# Reading a minibinder interface on malate dehydrogenase

An arginine sits on a loop of malate dehydrogenase, offering a positive charge, hydrogen-bond donors and a flat face to pack against. Beside it lie helices with both greasy and polar side chains. A 69-residue minibinder covers this site with three strands and reaches the arginine with its second helix.

Target sequence: MDNYETEVNAISTIERICLKFHAVARQLRARHSNRQTLEIEDEYDVQDLMHALLKINFDDIRPEEWTPSNSGGSARVDFLLKKEKIVIEIKKTRTSLKPSEIGAQLLVDIARYRQHPDCELLFCFIYDPEGIIGNPIGFERDLENSGSDLKVRTIVGPKG

Starting binder: ERRFVLLPVIGKNGEPLVIVVAMDIKGSPDDVELIAYIVPGKPEDQYDPEQRQKIIEKAEERIEEDDNQ

Here is the predicted structure of the unmutated complex.
């Protein structure tokens, strides 16, 4: 029998996962026994944990290896939710990388994913555990209002 | 009702590990508890029902240990 919980909006589900990401990452890091731990050190660590969290609600998650319909070199997405037509792009802040540089990288991604036949929405998750982005709400809004015809949702997490 | 998701990964020393995510939904979408554990395991173990269950049981033992602290 169907119930209310089976009709969760994909975008709101991804947003909830992104907002809870740091709490989960901290819980994994805080083990002091003979347990294995996972430290989030780089962008690939963020991708691994995000992949695991996405699997809770999405059955078909693909790391797209390239987009052969484009001229020139290959393009690779971090995650493609093909049924939902959502691409999820992951960034992690670090002290050697200015927020403006991250913004520039994401603008290049926006331009590239406009051409992707299975991308109707680009979802950008920026993991910023050290708070390098001083105004995360403004950063999110600036990217979402970049003037592109591609729909963009951006979450910087954690907040604060 | 608790759901479990397994994701095989490679540890920092090259060892095979599995991230186990457990999710409890406590009545509403806003009352969701997500916790994660990492345990030893091979990528193929998630496709063998016996090995998958052993991995989940290791994660459940760690949940019980945390609850008793």
């Amino acid at each position: 029998m169907d119930n209310y919980e089976t009709e969760v909006n994909a975008i709101s589900t991804i947003e909830r996962i992104c907002l809870k990401f740091h709490a989960v990452a901290r819980q994994l890091r805080a083990r002091h026994s003979n347990r294995q731990t996972l430290e989030i050190e780089d962008e690939y660590d963020v991708q691994d944990l995000m992949h695991a969290l996405l699997k809770i609600n999405f059955d078909d998650i693909r790391p797209e290896e390239w987009t052969p319909s484009n001229s020139g070199g290959s393009a690779r997405v971090d995650f493609l939710l093909k049924k939902e037509k959502i691409v999820i792009e992951i960034k992690k802040t670090r002290t050697s990388l200015k927020p403006s540089e991250i913004g520039a990288q994401l603008l290049v991604d926006i331009a590239r994913y406009r051409q992707h036949p299975d991308c109707e929405l680009l979802f950008c998750f920026i993991y910023d555990p050290e708070g390098i982005i001083g105004n995360p709400i403004g950063f999110e809004r600036d990217l979402e209002n970049s003037g592109s015809d591609l729909k963009v949702r951006t979450i910087v997490g954690p907040k604060g | 009702e608790r759901r479990f998701v397994l994701l095989p990964v490679i540890g920092k020393n090259g060892e095979p590990l599995v991230i186990v995510v457990a999710m409890d939904i406590k009545g509403s979408p806003d009352d969701v508890e997500l916790i994660a554990y990492i345990v030893p395991g091979k990528p193929e173990d998630q496709y063998d029902p016996e090995q998958r269950q052993k991995i989940i049981e290791k994660a459940e033992e760690r949940i019980e240990e945390d609850d008793n602290q």

Every structure here is computed, and each gain, loss or unchanged result is an estimate rather than a measurement. Each trial edits the best design so far, called the reference.

## R62Y

What happens when R62, on the binder's second helix, becomes tyrosine? The result is a large predicted gain. The arginine hydrogen-bonds to target Q36 but presses against target R35, a like charge. Tyrosine still packs there, with hydrogen bonds to the target's N34 backbone and, through its own backbone, to R35. Replacing repulsion with an aromatic face probably helps. R62Y is carried forward.

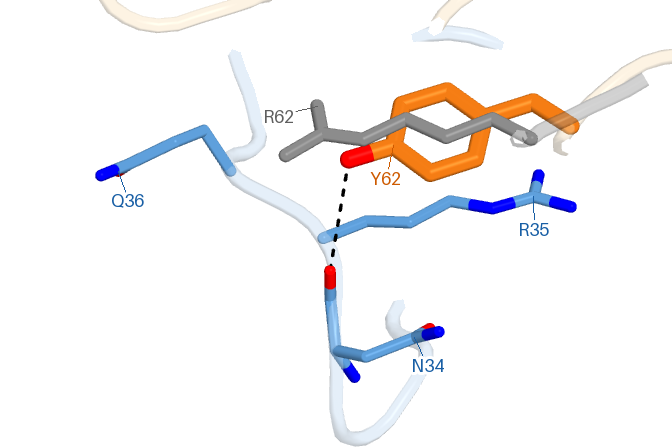
R62Y, with the old side chain in gray, the new in orange, and target N34, R35 and Q36 in blue. In every panel, a dashed line is a polar contact in that particular model; the text goes by what most predictions agree on, which may be fewer bonds.

## V5A

How does alanine fare in place of V5, on the binder's first strand? It brings a large predicted gain. Both side chains touch target K55 and I56, but elsewhere binder V32 now reaches target R16, and binder L34 reaches target I17 and L53. The smaller residue may let the sheet settle closer. V5A joins the reference.

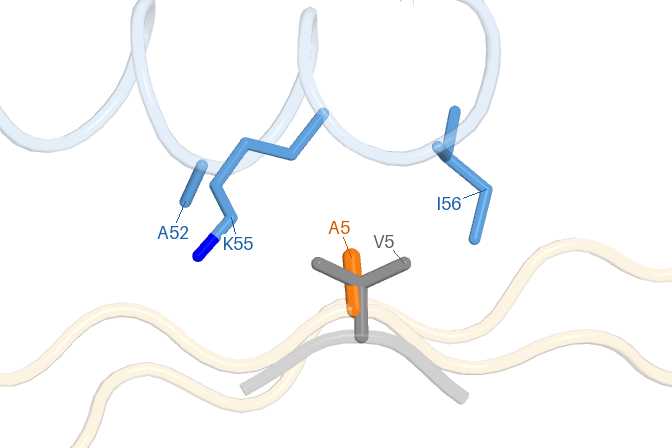
V5A beside target A52, K55 and I56.

## Y62E

What if binder Y62 becomes glutamate? A large predicted loss follows. Glutamate keeps the packing and backbone hydrogen bond with target R35 and even adds a salt bridge to target R31, while binder I38 loses target L38. An opposite charge apparently cannot replace the ring, so tyrosine stays.

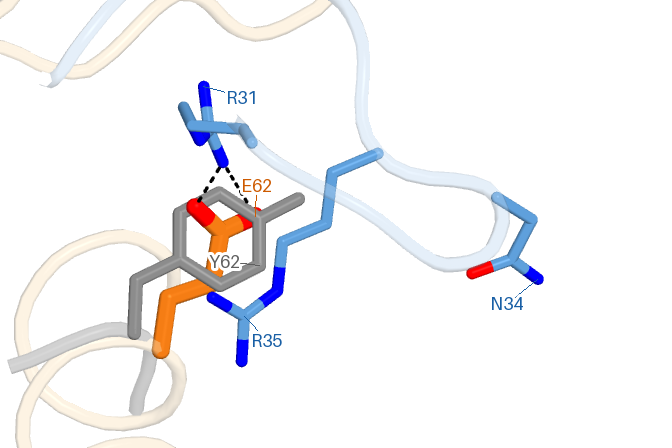
Y62E with target R31, N34 and R35.

## L7K and D66L

What comes of pairing L7K on the first strand with D66L on the second helix? Together they give a predicted loss. Lysine keeps leucine's contacts with target D48, H51 and A52 and adds a hydrogen bond to H51. Binder L66 gives up the salt bridge to target R35, and binder Y62 loses its backbone bond to that arginine. The missing bridge is a plausible cause, but the pair cannot separate the edits. Neither is kept.

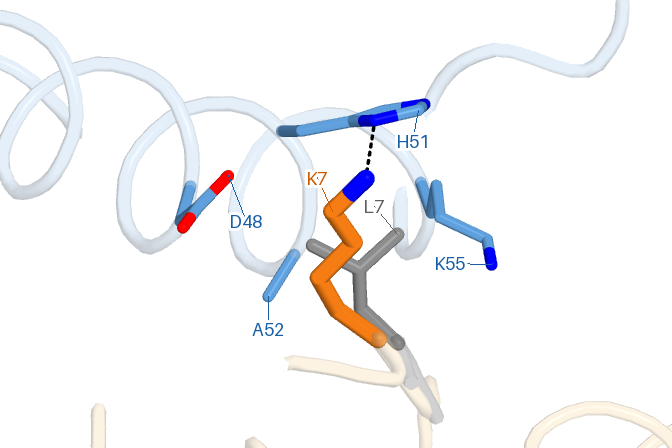
L7K among target D48, H51, A52 and K55.

## P40Q

Does P40Q, on the binder's third strand, change the prediction? Hardly at all. Proline only brushes target Q36, and glutamine finds no lasting partner, so the position seems peripheral. The reference keeps proline.

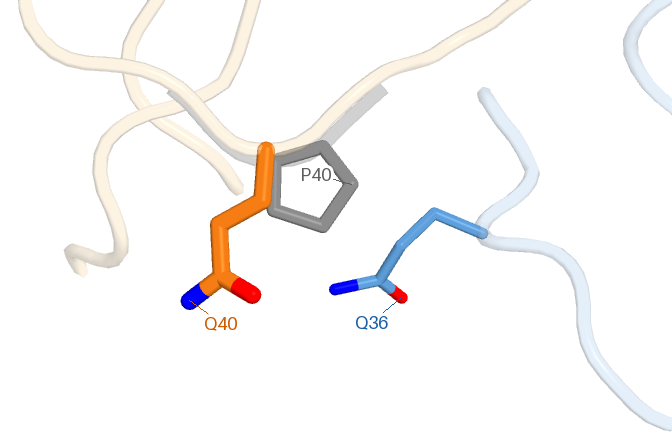
P40Q near target Q36.

## Y37M

And methionine for Y37, on the same strand? The prediction stays level. Tyrosine grazes target Q27, L28 and R35, methionine only L28. Binder L34 picks up target V24 and a backbone bond to Q27 but loses L53, and binder I19 loses target A52. These shifts may cancel, and the edit is left behind.

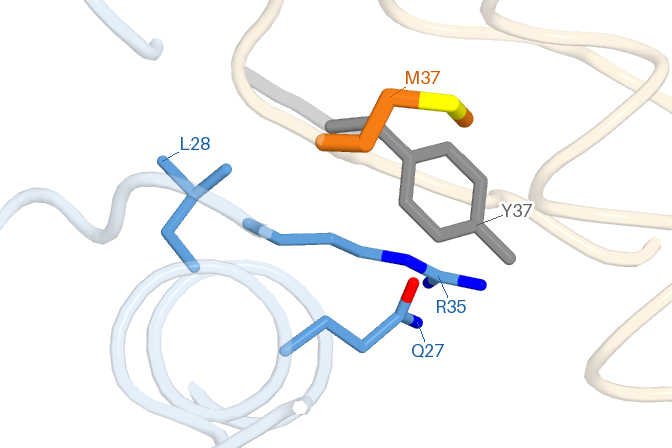
Y37M alongside target Q27, L28 and R35.

## Y62Q

How does glutamine compare with tyrosine at binder position 62? It comes out as a predicted loss. Glutamine rests on target R35 without the backbone hydrogen bond. Binder L34 also leaves target I17 and L53, and binder I38 leaves target L38. With arginine, glutamate and glutamine all behind tyrosine, the ring itself probably matters, and it stays.

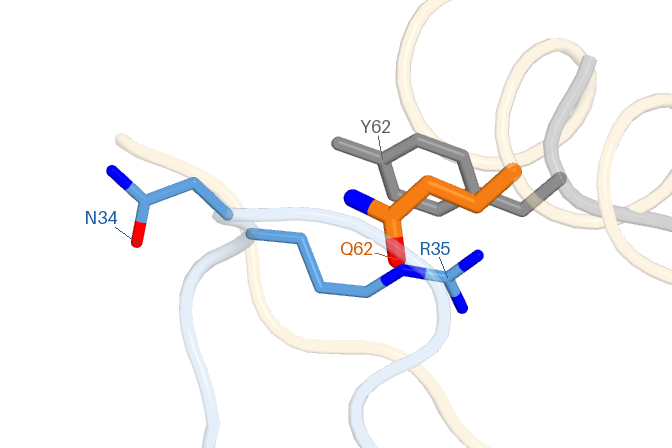
Y62Q next to target N34 and R35.

## D66I

What does isoleucine do in place of binder D66? It causes a large predicted loss. The salt bridge to target R35 gives way to packing against target Q27 and H32. Binder Y62 loses its backbone bond to R35, while binder I19 and A36 lose target L49 and L28, respectively. Aspartate's charge probably helps hold the arginine in place, and D66 is retained.

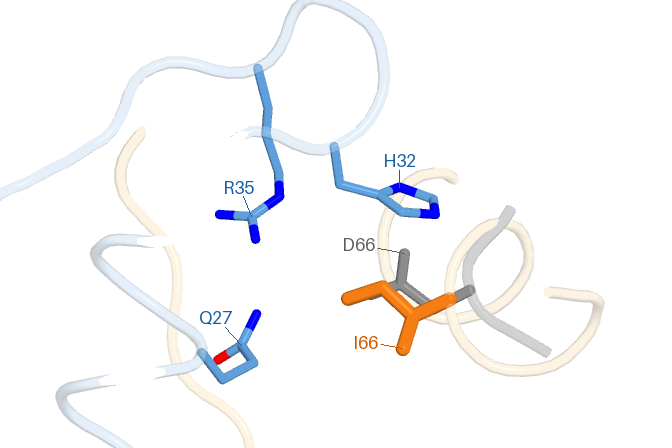
D66I with target Q27, H32 and R35.

## I19W

Where does tryptophan at I19, on the binder's second strand, leave the design? At a predicted loss. Both residues touch target L38, D48, L49 and A52. Binder K12 gains a salt bridge to target D45, but binder L34 loses target L53. The bulky ring may shift the sheet, though the contacts do not settle this. Isoleucine remains.

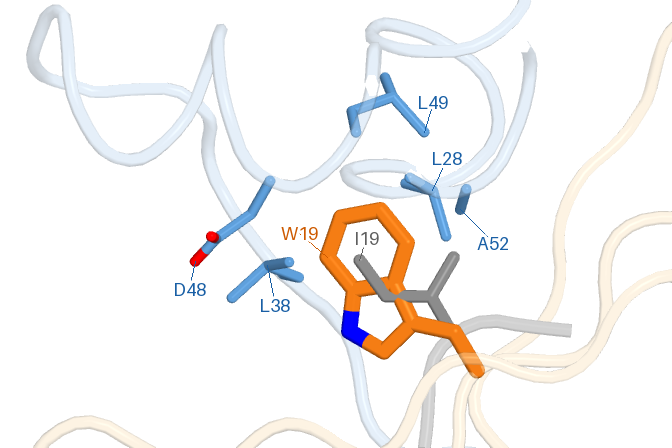
I19W amid target L28, L38, D48, L49 and A52.

## E65Q

What follows from E65Q, on the binder's second helix? There is no appreciable predicted change. A salt bridge to target R35 becomes a hydrogen bond, suggesting that a neutral polar partner suffices here while binder D66 supplies a charge. The reference keeps E65.

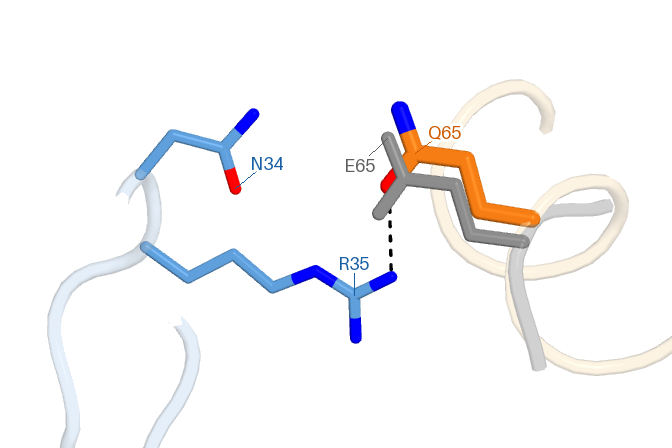
E65Q beside target N34 and R35.

## L7N and I35R

How do L7N on the first strand and I35R on the third fare together? They yield a predicted gain. Where leucine only packs, asparagine hydrogen-bonds to target K55 and the D48 backbone while still touching H51 and A52. Binder I35 skims target V24 and Q27, whereas the new arginine rests on Q27. Binder V32 adds packing on target K20, and binder L34 loses target I17. Either edit could be responsible, and both enter the reference.

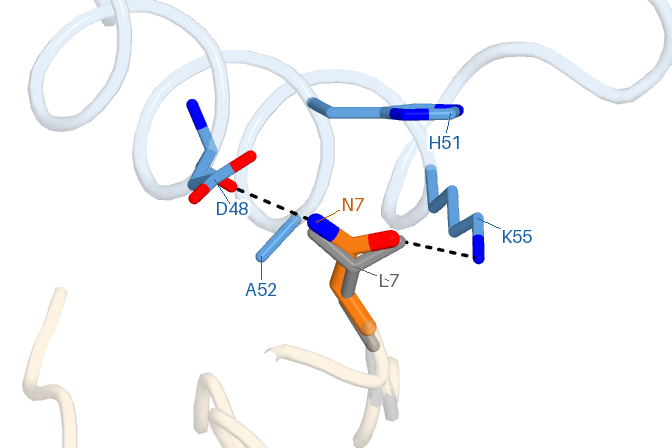
L7N facing target D48, H51, A52 and K55.

## V32Y

What about tyrosine for V32, on the binder's third strand? The prediction is essentially unchanged. Both residues lie against target R16 and K20 and bond to K20 through the backbone, an interaction that needs no particular side chain. Valine stays.

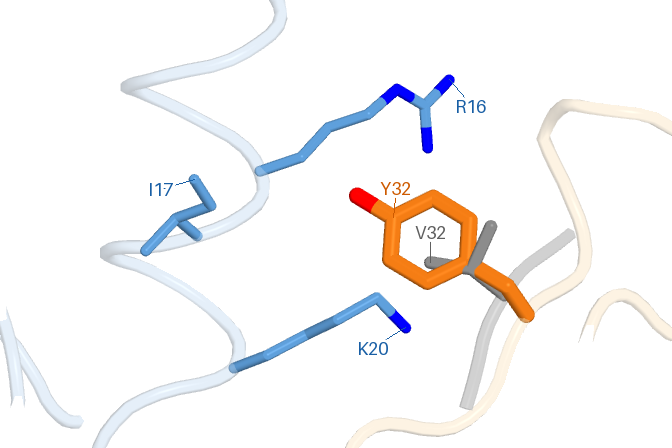
V32Y with target R16, I17 and K20.

## L17Y and A36L

What is the effect of L17Y on the second strand with A36L on the third? The pair produces a predicted loss. Binder residue 17 moves from target Q36 to L38. Alanine touches target L28 and makes a backbone hydrogen bond to Q27, while leucine reaches V24, L28, L49 and L53 but lacks that bond. Binder I19, V32 and L34 each lose packing. Leucine may be wedging the sheet away, although tyrosine could also contribute. Both edits are dropped.

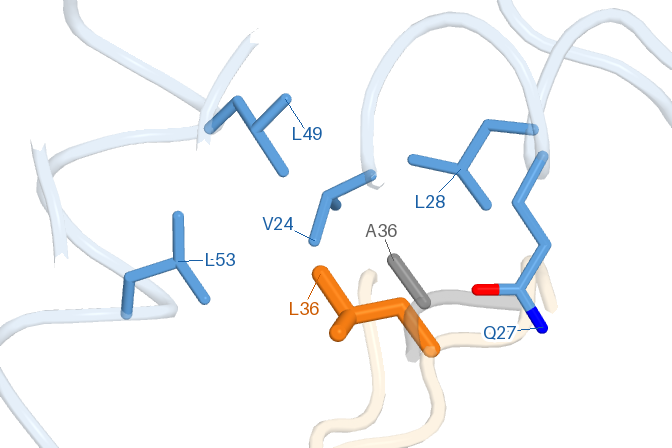
A36L among target V24, Q27, L28, L49 and L53.

## P8L

How does the binder's first strand take P8L? With a predicted loss. Proline has only a glancing contact with target K55, leucine has no stable one, and binder I19 loses target A52. These small changes explain little, though proline's rigidity may help shape the strand. It is kept.

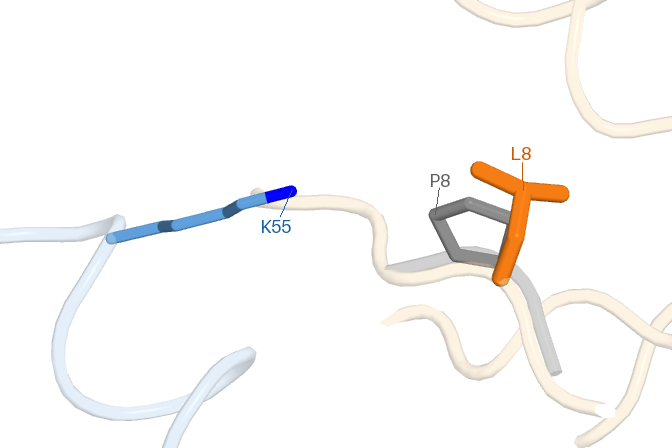
P8L near target K55.

## N7G and V9I

What if N7G and V9I are made together on that strand? Neither gain nor loss is predicted. Glycine gives up asparagine's hydrogen bonds and only grazes target A52 and K55, while isoleucine touches target D48 as valine does. Binder L34 loses target L53, and binder Y37 loses target Q27. Either the hydrogen bonds matter little or V9I compensates. The reference stands.

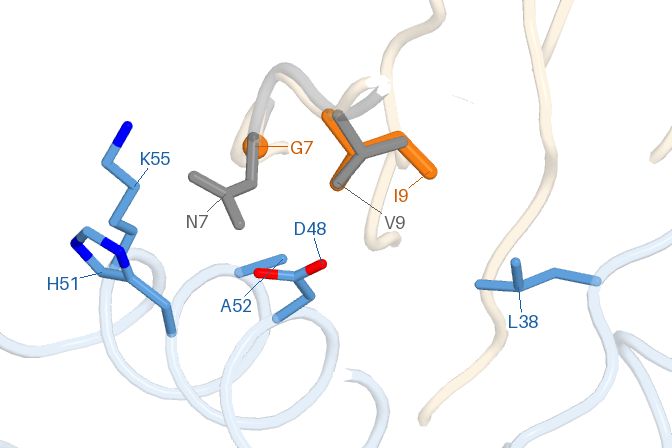
N7G and V9I with target L38, D48, H51, A52 and K55.

## N7H

And histidine alone at binder position 7? The prediction holds steady. Histidine lies against target D48, H51, A52 and K55, keeping the hydrogen bond to K55 but not the one to the D48 backbone, which therefore seems replaceable. Binder L34 loses target L53. Asparagine remains.

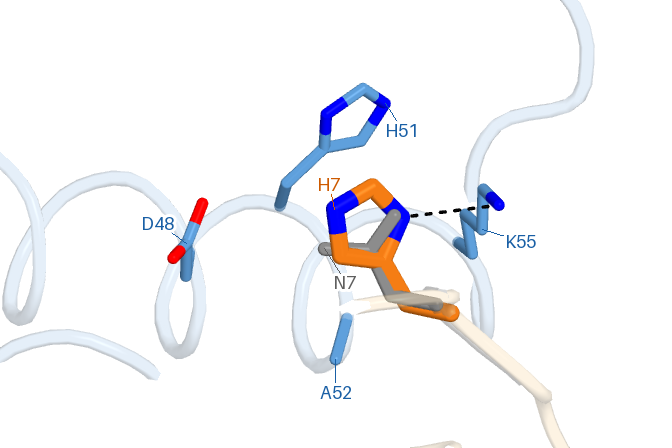
N7H beside target D48, H51, A52 and K55.

## I38M

What does I38M do on the binder's third strand? It makes little predicted difference. Methionine covers the same target residues, L28, Q36, T37 and L38, although binder I19 loses target L38. Either hydrophobic side chain appears to serve, and isoleucine stays.

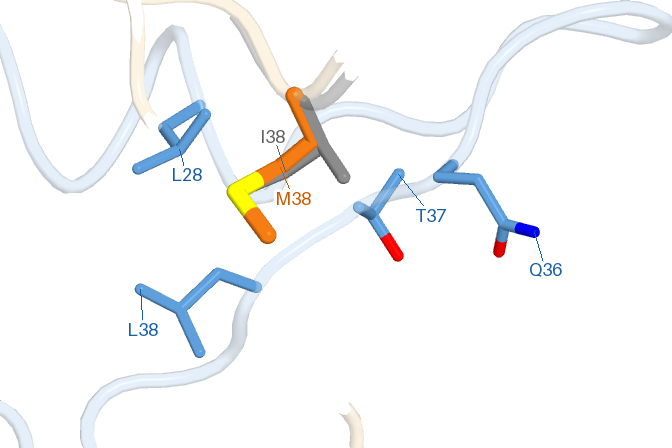
I38M against target L28, Q36, T37 and L38.

## A5S

How does serine compare with alanine at binder position 5? The two are predicted to be about equal. Serine still touches target K55 and I56 and adds a hydrogen bond to the A52 backbone. Given valine's poorer showing, small size seems to matter more than polarity. Alanine is retained.

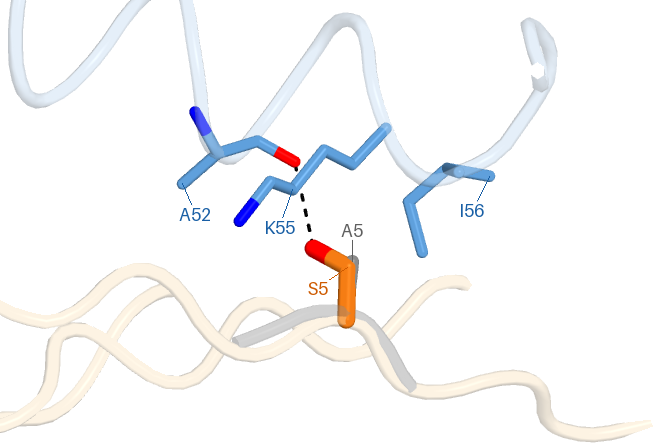
A5S with target A52, K55 and I56.

## What this target wants from a binder

The best design carries V5A, L7N, I35R and R62Y, a large predicted gain over the start, and its interface is modelled with confidence.

Final binder: ERRFALNPVIGKNGEPLVIVVAMDIKGSPDDVELRAYIVPGKPEDQYDPEQRQKIIEKAEEYIEEDDNQ

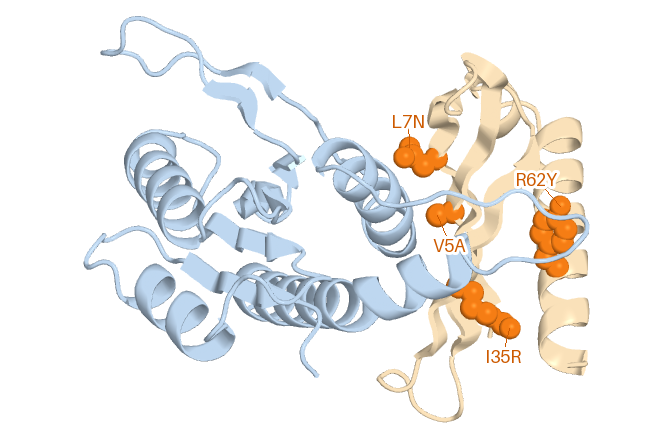
The whole final complex, with the target in pale blue, the binder in pale orange and side chains that differ from the start as orange spheres.

Around target R35, the predictions favor an aromatic ring at binder position 62 and an acid at 66, while 65 can be acidic or a neutral amide. Against target K55 and I56, they favor a small residue at binder position 5, either alanine or serine. Binder N7 and R35 are favored as a pair, although histidine does as well at 7.

The sheet supplies the hydrophobic contact, with binder I19, V21, M23, L34 and I38 covering target L28, L38, L49, A52, L53 and I56. Backbone hydrogen bonds join binder L6, V32 and A36 to target K55, K20 and Q27, respectively. Binder positions 32, 37, 38 and 40 tolerate the replacements tried.

In the binder, the predictions argue against arginine, glutamate or glutamine at 62, a greasy residue at 66, valine at 5, tryptophan at 19, leucine for P8, and L17Y combined with A36L. They favor a sheet without added bulk at its close contacts, next to a helix that offers the target's arginine both a ring and a negative charge.